Interface edits in a minibinder against a RelE/StbE family toxin

The target, a bacterial RelE/StbE family addiction module toxin: MFEIKIAPQAAADLLEIKDYIENELQNPIAAHNTISKIIETYENLTVFPNVGIPVEKYVSFPTDYKFVLANNYSIFYRIEDEVIRIVRILYSRRDFVRILFGENSK

The starting design, a 76-residue minibinder: MSRRWRRYARRRYRRFRRRLRRLLRRIRRRLRRNGDDDDDDDEFFDAIIEHFDDLAEEAIENEDPEDFEALMNFYA

In silico complex, binder last:
Amino acid sequence: MFEIKIAPQAAADLLEIKDYIENELQNPIAAHNTISKIIETYENLTVFPNVGIPVEKYVSFPTDYKFVLANNYSIFYRIEDEVIRIVRILYSRRDFVRILFGENSK
Amino acid sequence: MSRRWRRYARRRYRRFRRRLRRLLRRIRRRLRRNGDDDDDDDEFFDAIIEHFDDLAEEAIENEDPEDFEALMNFYA
């Protein structure tokens, strides 16, 4: 049975998304619905862990990261044994290669 | 699994695939409205469709109705 763990960076991503929609866009109902959809989507990964699109399709180096979509957000994760680790949650079309892999080089 | 199930599964996947394409078009429309679109968007979304095509074909060829149903219901 797969267990979901959220990395600190992904938890921070969720708060940033919630705060942006709620406060900058002045839409707390949309903030709630968006966060709920994101959480519901990655919790469903326990049913089909390999449903995510391999990030390897978009880069020139090996990686085991995958992603799924929730509205306009990409949920990046990896599978370690029977743990699904949510790594980042980013607005679609952000430069996820730099964010996922460039930040580790610092 | 019977030929009848495979025909049913492929028909059901075609309906899911149309739904997925509609979802992706909605996302593309939002990105375009925000000025975020570019040529890489087509390849990004095409790879998503290709991945789901591969997953569905694998579930059908392996005669695995549980994986097939999980795939069909993931975005339900």

The site centred on a hydrophobic patch of the target, including Phe48, Val51, Ile53, Tyr58 and Phe67, covered by the binder's second and third helices. The first helix lay along a more polar stretch, formed by target loop residues Asn71, Asn72, Tyr91 and Arg93. All structures and binding outcomes here were computational predictions, and none was measured.

The first variant, carrying leucine 31 to glutamate and phenylalanine 52 to tyrosine, was predicted to bind far better than the starting design. In the binder's first helix, Glu31 gave up packing against target Tyr91 but formed a salt bridge with target Arg94. In the second helix, Tyr52 stayed against target Val51, hydrogen-bonded to its backbone and reached target Ile53. Either edit could have contributed, and both were carried forward.

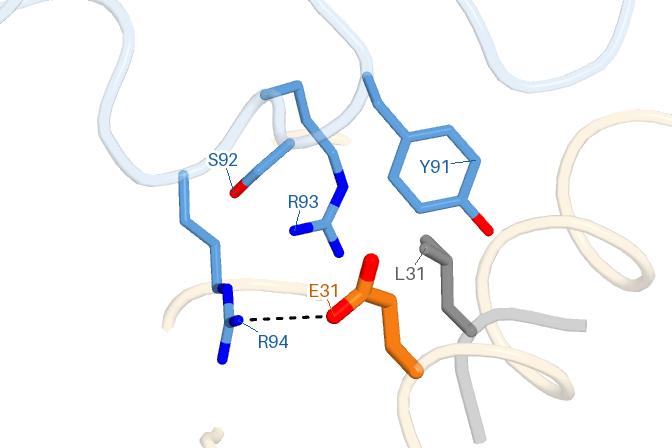
Leucine 31 to glutamate near target Tyr91, Arg93 and Arg94, with the old side chain gray, the new one orange and target residues blue. Each close-up shows one of several predicted models, with close polar atoms joined by dashes; the text goes by what most predictions agree on, which may be fewer bonds.

With isoleucine 27 to threonine and isoleucine 48 to leucine, predicted binding deteriorated sharply from the best design so far. The binder shifted, with position 27 moving from target Asn72 to Asn71 and position 48 trading target Phe67 for Leu69. Leucine differs from isoleucine only in branching, but that may matter in a closely fitted patch.

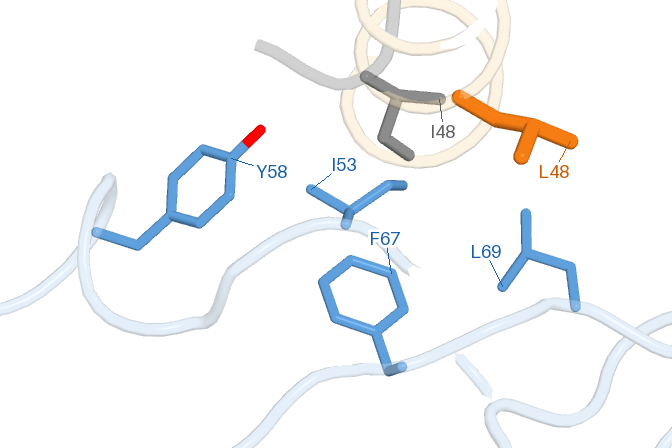
Isoleucine 48 to leucine, with target Ile53, Tyr58, Phe67 and Leu69.

Computed affinity was severely compromised by histidine 51 to threonine together with tyrosine 52 to phenylalanine. The original residues had hydrogen-bonded to the target backbone, His51 at Val51 and Gly52, and Tyr52 at Val51. The variant could not be placed reliably, perhaps because threonine is too short and phenylalanine lacks the hydroxyl to make those bonds.

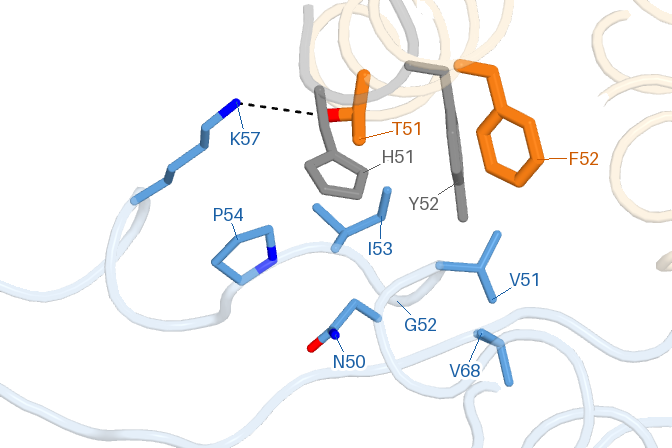
Histidine 51 to threonine and tyrosine 52 to phenylalanine, with target Val51, Gly52, Ile53 and Pro54.

The complex bearing glutamate 31 to leucine and alanine 47 to valine was predicted to be tighter than that of the best design so far. Leu31 kept contact with target Arg93 but forfeited the salt bridge to Arg94. In the second helix, Val47 touched target Lys57 as well as Tyr58, where alanine had reached only Tyr58. The added packing may have outweighed the lost charge pair. Both edits were retained.

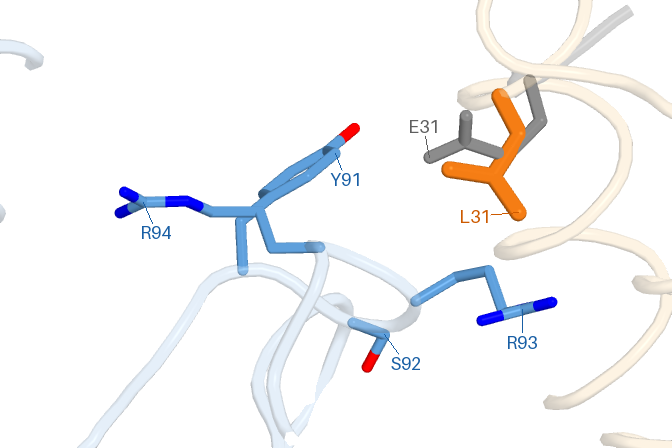
Glutamate 31 to leucine, with target Tyr91, Arg93 and Arg94.

The variant combining arginine 26 to lysine, leucine 31 to valine and tyrosine 52 to lysine was modelled as a much weaker binder. Position 26 lost a marginal contact with target Asn72, while Val31 touched more of the target loops than leucine had. Lys52, however, only grazed target Val51, making the loss of tyrosine's packing and hydrogen bond a plausible cause.

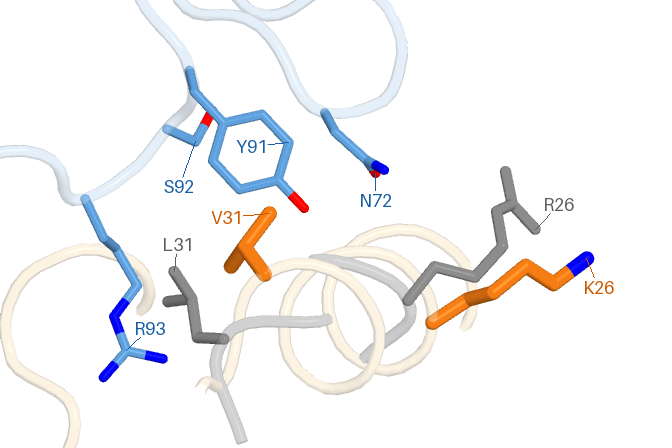
Leucine 31 to valine and arginine 26 to lysine, with target Asn72, Tyr91, Ser92 and Arg93.

The modelled complex suggested that isoleucine 27 to threonine with valine 47 to isoleucine loosened binding. Thr27 gained a hydrogen bond to target Asn72 but lost isoleucine's packing against Leu69 and Ser92. Ile47 met the same target residues as valine, so the cost may have lain in the smaller, more polar residue at 27.

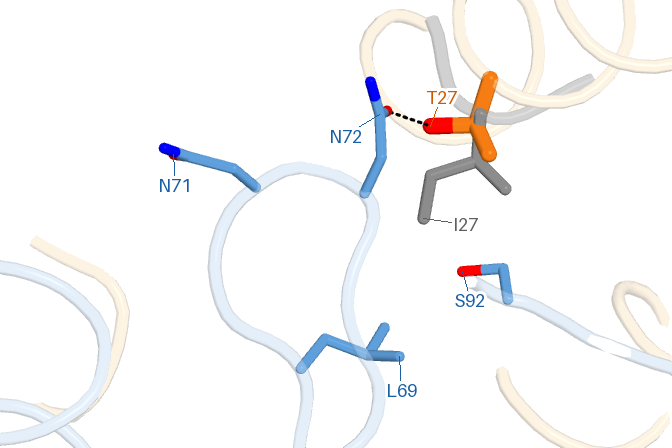
Isoleucine 27 to threonine, with target Leu69, Asn71, Asn72 and Ser92.

A binder carrying arginine 26 to histidine and tyrosine 52 to phenylalanine was predicted to fall far short of the best design so far. His26 gave up only a glancing contact with target Asn72. Phe52 still rested on target Val51 but lost the backbone hydrogen bond and the contact with Ile53. This pointed to the tyrosine hydroxyl, although the paired edits did not isolate it.

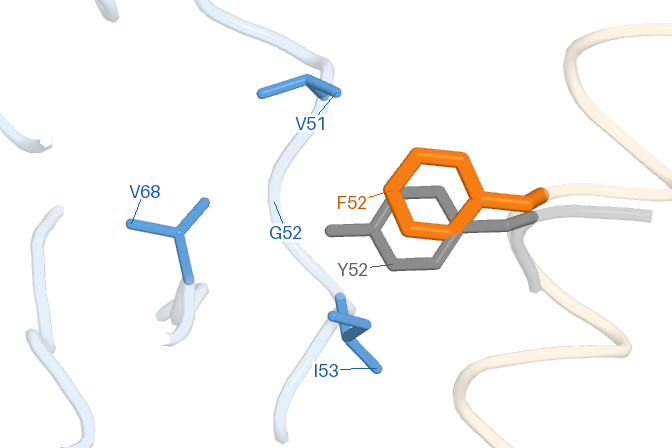
Tyrosine 52 to phenylalanine, with target Val51, Gly52, Ile53 and Val68.

With valine 47 to aspartate and leucine 55 to phenylalanine, predicted binding fell steeply. Asp47 lost contact with target Lys57 despite their opposite charges, and Phe55 left target Val51 to brush Asn50. Binder Phe44 also lost its backbone hydrogen bond to target Tyr58, suggesting that added charge or bulk unsettled the second helix.

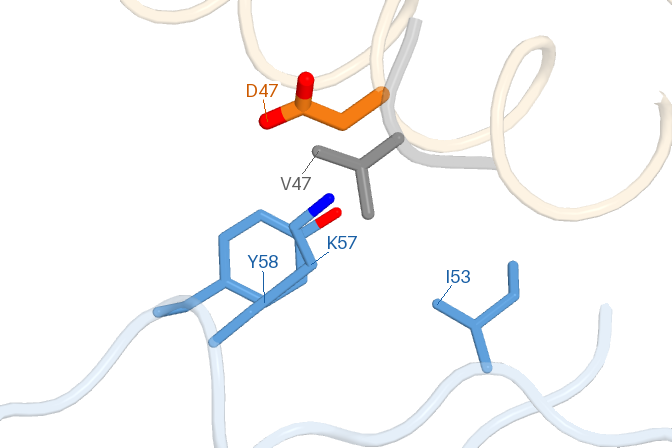
Valine 47 to aspartate, with target Ile53, Lys57 and Tyr58.

Expected affinity was greatly reduced by valine 47 to leucine, tyrosine 52 to phenylalanine and leucine 55 to isoleucine. The original residues had covered target Lys57, Tyr58, Val51 and Ile53. No dependable arrangement emerged for this variant, so new contacts could not explain the result, although the hydroxyl at 52 was again absent.

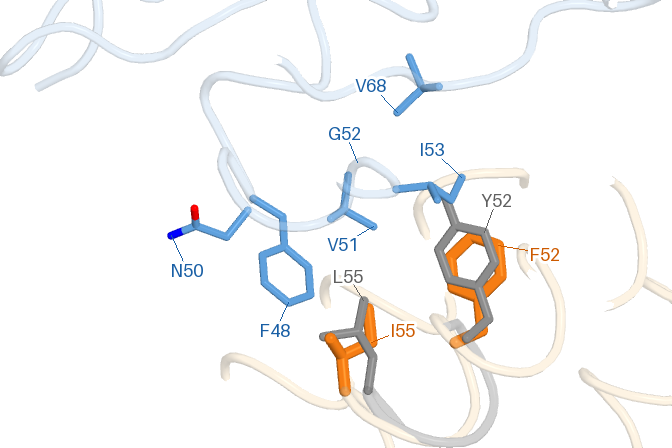
Tyrosine 52 to phenylalanine and leucine 55 to isoleucine, with target Phe48, Val51 and Ile53.

The complex bearing valine 47 to alanine, tyrosine 52 to phenylalanine and alanine 59 to leucine was computed to be much looser. Leu59 reached target Phe48, where alanine had made no stable contact. Ala47, however, lost target Lys57, and Phe52 lost both packing and hydrogen bonding with target Val51. These losses apparently exceeded any gain.

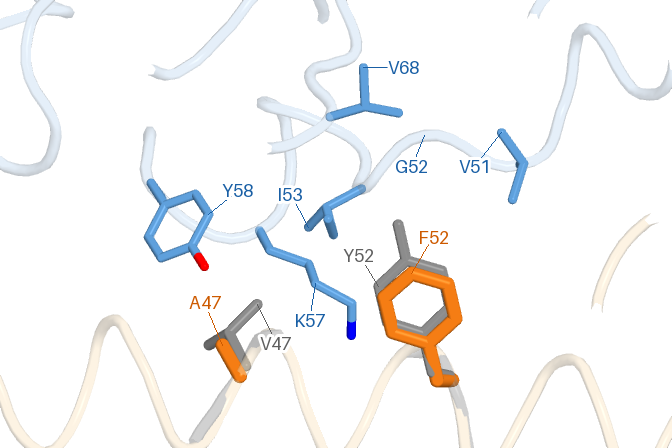
Tyrosine 52 to phenylalanine and valine 47 to alanine, with target Val51, Ile53, Lys57 and Tyr58.

The variant with valine 47 to leucine and phenylalanine 74 to tyrosine was a far weaker predicted binder. Val47 had lain against target Lys57 and Tyr58, and Phe74, in the third helix, among target Thr41, Asn44, Leu45, Val51 and Val68. The variant's position on the target was uncertain. A hydroxyl may have been hard to bury at 74, or leucine may have fitted poorly at 47.

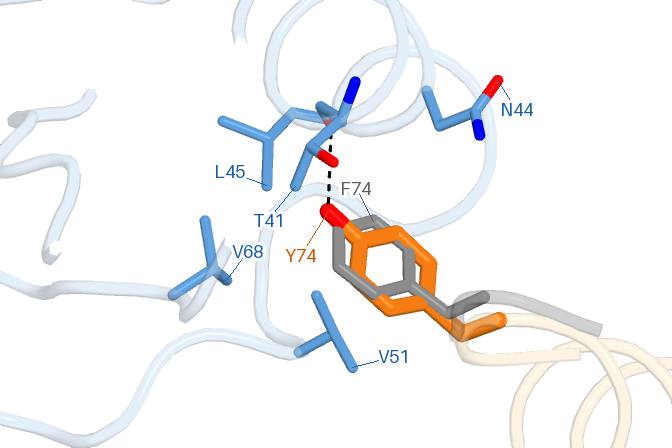
Phenylalanine 74 to tyrosine, with target Thr41, Asn44, Leu45, Val51 and Val68.

Modelling suggested that aspartate 36 to tyrosine, alanine 59 to leucine and aspartate 67 to histidine together tightened binding relative to the best design so far. These positions had previously made little or no contact. Tyr36, in a binder loop, now lay against target Tyr91, while Leu59 and His67 converged on target Phe48 from the second and third helices. Fuller coverage of these aromatic rings probably helped, and all three edits were carried forward.

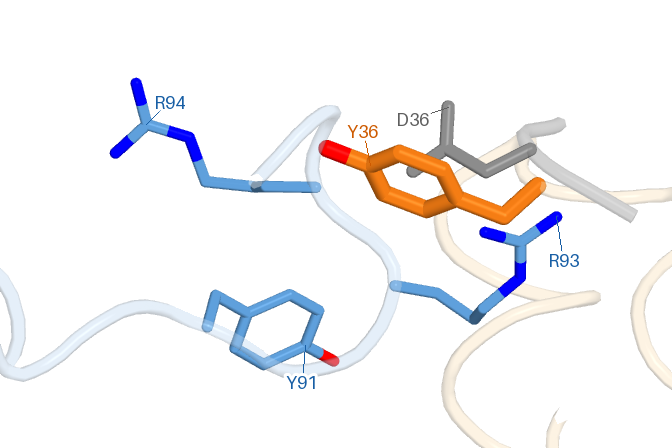
Aspartate 36 to tyrosine, with target Tyr91, Arg93 and Arg94.

A binder carrying valine 47 to alanine and histidine 67 to aspartate was predicted to underperform this new best design. Asp67 still touched target Phe48, but Ala47 lost target Lys57, and binder Leu55 came away from target Val51. Thinner packing, or a charge beside the phenyl ring, could account for the decline.

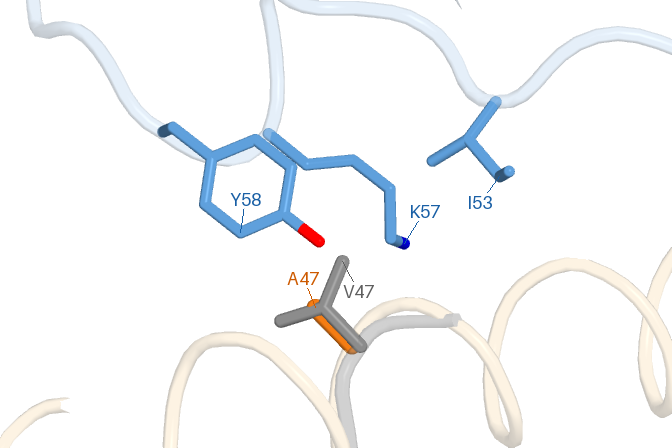
Valine 47 to alanine, with target Ile53, Lys57 and Tyr58.

With aspartate 40 to threonine and aspartate 41 to arginine, predicted binding held roughly steady. At the start of the second helix, position 40 exchanged a faint contact with target Arg93 for packing against Arg94, while position 41 lost its salt bridge to Arg93. That bridge was apparently dispensable or offset by new packing. Neither edit was retained.

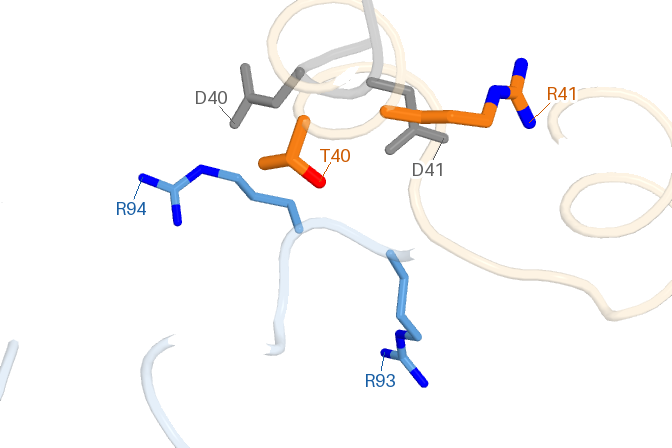
Aspartate 40 to threonine and aspartate 41 to arginine, with target Arg93 and Arg94.

Computed affinity was compromised by isoleucine 27 to lysine with leucine 59 to valine. Lys27 replaced packing against target Asn71 and Asn72 with a hydrogen bond to the Asn71 backbone, and binder Leu31 lost target Tyr91 and Arg93. Val59 still reached target Phe48, so disturbance of the first helix seemed the likelier cause.

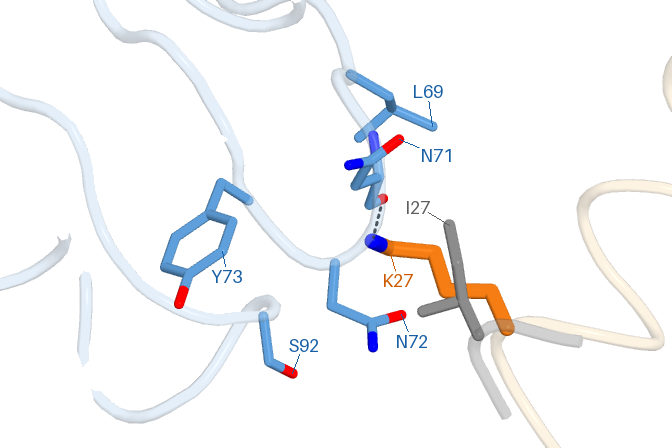
Isoleucine 27 to lysine, with target Leu69, Asn71 and Asn72.

The complex bearing arginine 30 to asparagine, phenylalanine 44 to tyrosine and phenylalanine 74 to threonine was expected to be about as tight as that of the best design so far. Asn30 preserved the hydrogen bond to target Asn72. Tyr44 kept target Tyr58 and Phe96 but lost Phe67 and Arg93, and Thr74 touched only target Val51. Binder Tyr36 gained a hydrogen bond to target Arg93, but the contacts did not fully explain this tolerance. The edits were not adopted.

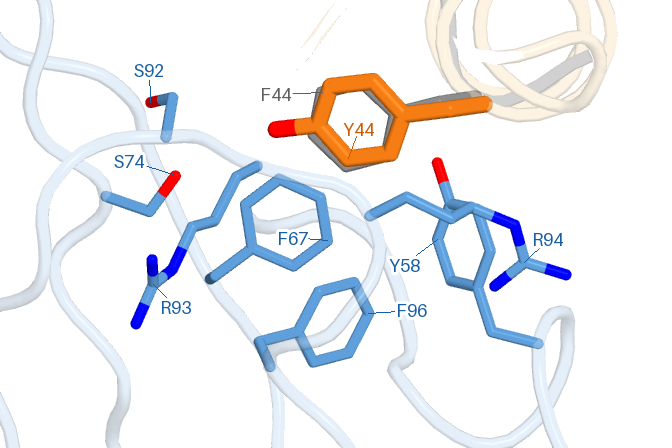
Phenylalanine 44 to tyrosine, with target Tyr58, Phe67, Arg93 and Phe96.

The variant with arginine 26 to tyrosine and aspartate 41 to glutamate was essentially unchanged in predicted binding. Tyr26 settled against target Asn72, which arginine had only skimmed, while Glu41 lost the salt bridge to target Arg93 despite keeping its charge. The effects may have been small or offsetting, and neither edit was kept.

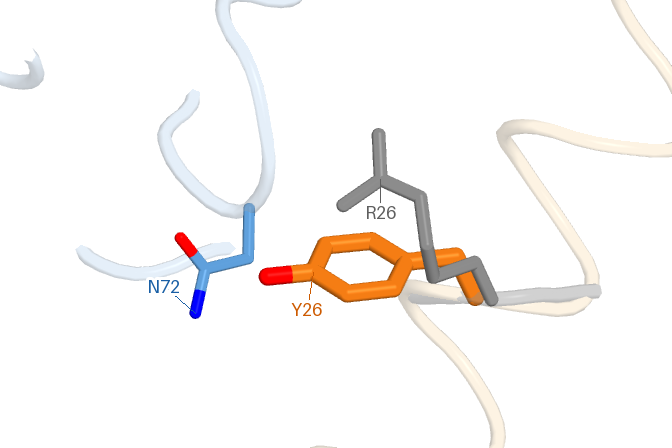
Arginine 26 to tyrosine, with target Asn72.

Modelling suggested that histidine 51 to asparagine with tyrosine 75 to alanine greatly loosened binding. Both original residues had combined packing with hydrogen bonds to the target backbone, His51 around Gly52 and Tyr75, near the binder's end, at Leu69. The variant had no reliable bound position, consistent with the loss of either anchor or both.

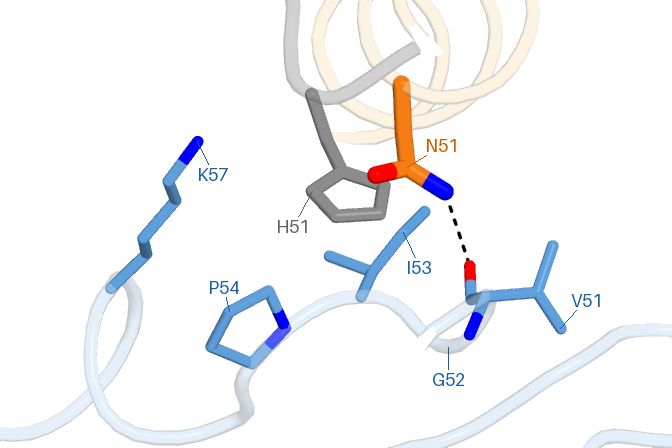
Histidine 51 to asparagine, with target Val51, Gly52, Ile53 and Pro54.

A binder carrying isoleucine 27 to threonine and phenylalanine 44 to aspartate was predicted to bind less well than the best design so far. Thr27 kept target Asn72 but lost Asn71. Asp44 formed a salt bridge with target Arg93 as binder Asp41 lost its own, and gave up packing against target Phe67 and Phe96. The new charge pair apparently did not repay these losses.

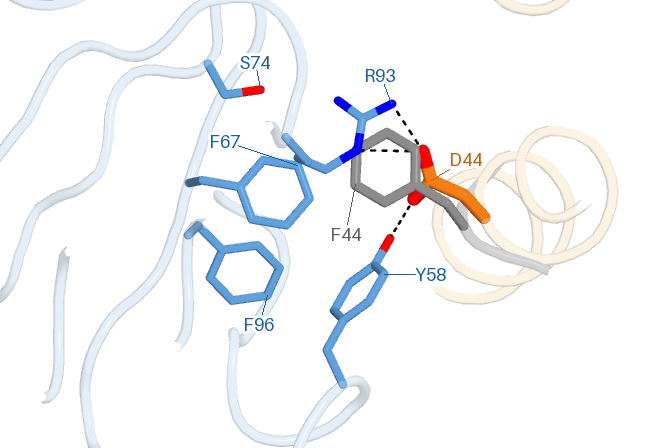
Phenylalanine 44 to aspartate, with target Tyr58, Phe67, Arg93 and Phe96.

The best design overall differed from the start by aspartate 36 to tyrosine, alanine 47 to valine, phenylalanine 52 to tyrosine, alanine 59 to leucine and aspartate 67 to histidine. Its interface was modelled with confidence, and it was predicted to bind far better than the starting design.

Its sequence was: MSRRWRRYARRRYRRFRRRLRRLLRRIRRRLRRNGYDDDDDDEFFDVIIEHYDDLAEELIENEDPEHFEALMNFYA

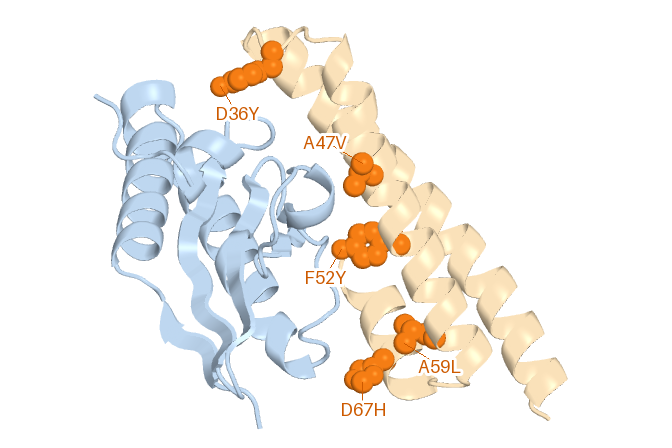
The final complex, with the target pale blue, the binder pale orange and side chains that differ from the start as orange spheres.

Against this target, the predictions favored close hydrophobic packing combined with hydrogen bonds to exposed backbone. The binder's second helix carried the core, with His51 and Tyr52 bonding to the target loop at Val51 and Gly52, and Phe44, Val47, Ile48 and Leu55 covering the adjacent surface. Every variant that replaced His51 or Tyr52 fared far worse, and every replacement of Val47 accompanied a decline, although other edits were always present. Around this core, the favored design placed Ile27 against target Asn71 and Asn72, Leu31 and Tyr36 against target Tyr91, Leu59 and His67 around target Phe48, and Tyr75 at target Leu69.

The predictions disfavored variants with polar or charged residues at binder position 27, aspartate at 44 or 47, or tyrosine at 74, although threonine at 74 was tolerated in one combination. Even exchanges between leucine and isoleucine at 48 and 55 accompanied large predicted losses. Salt bridges to target Arg93 and Arg94 appeared replaceable, and not worth gaining at the expense of core packing or backbone hydrogen bonds.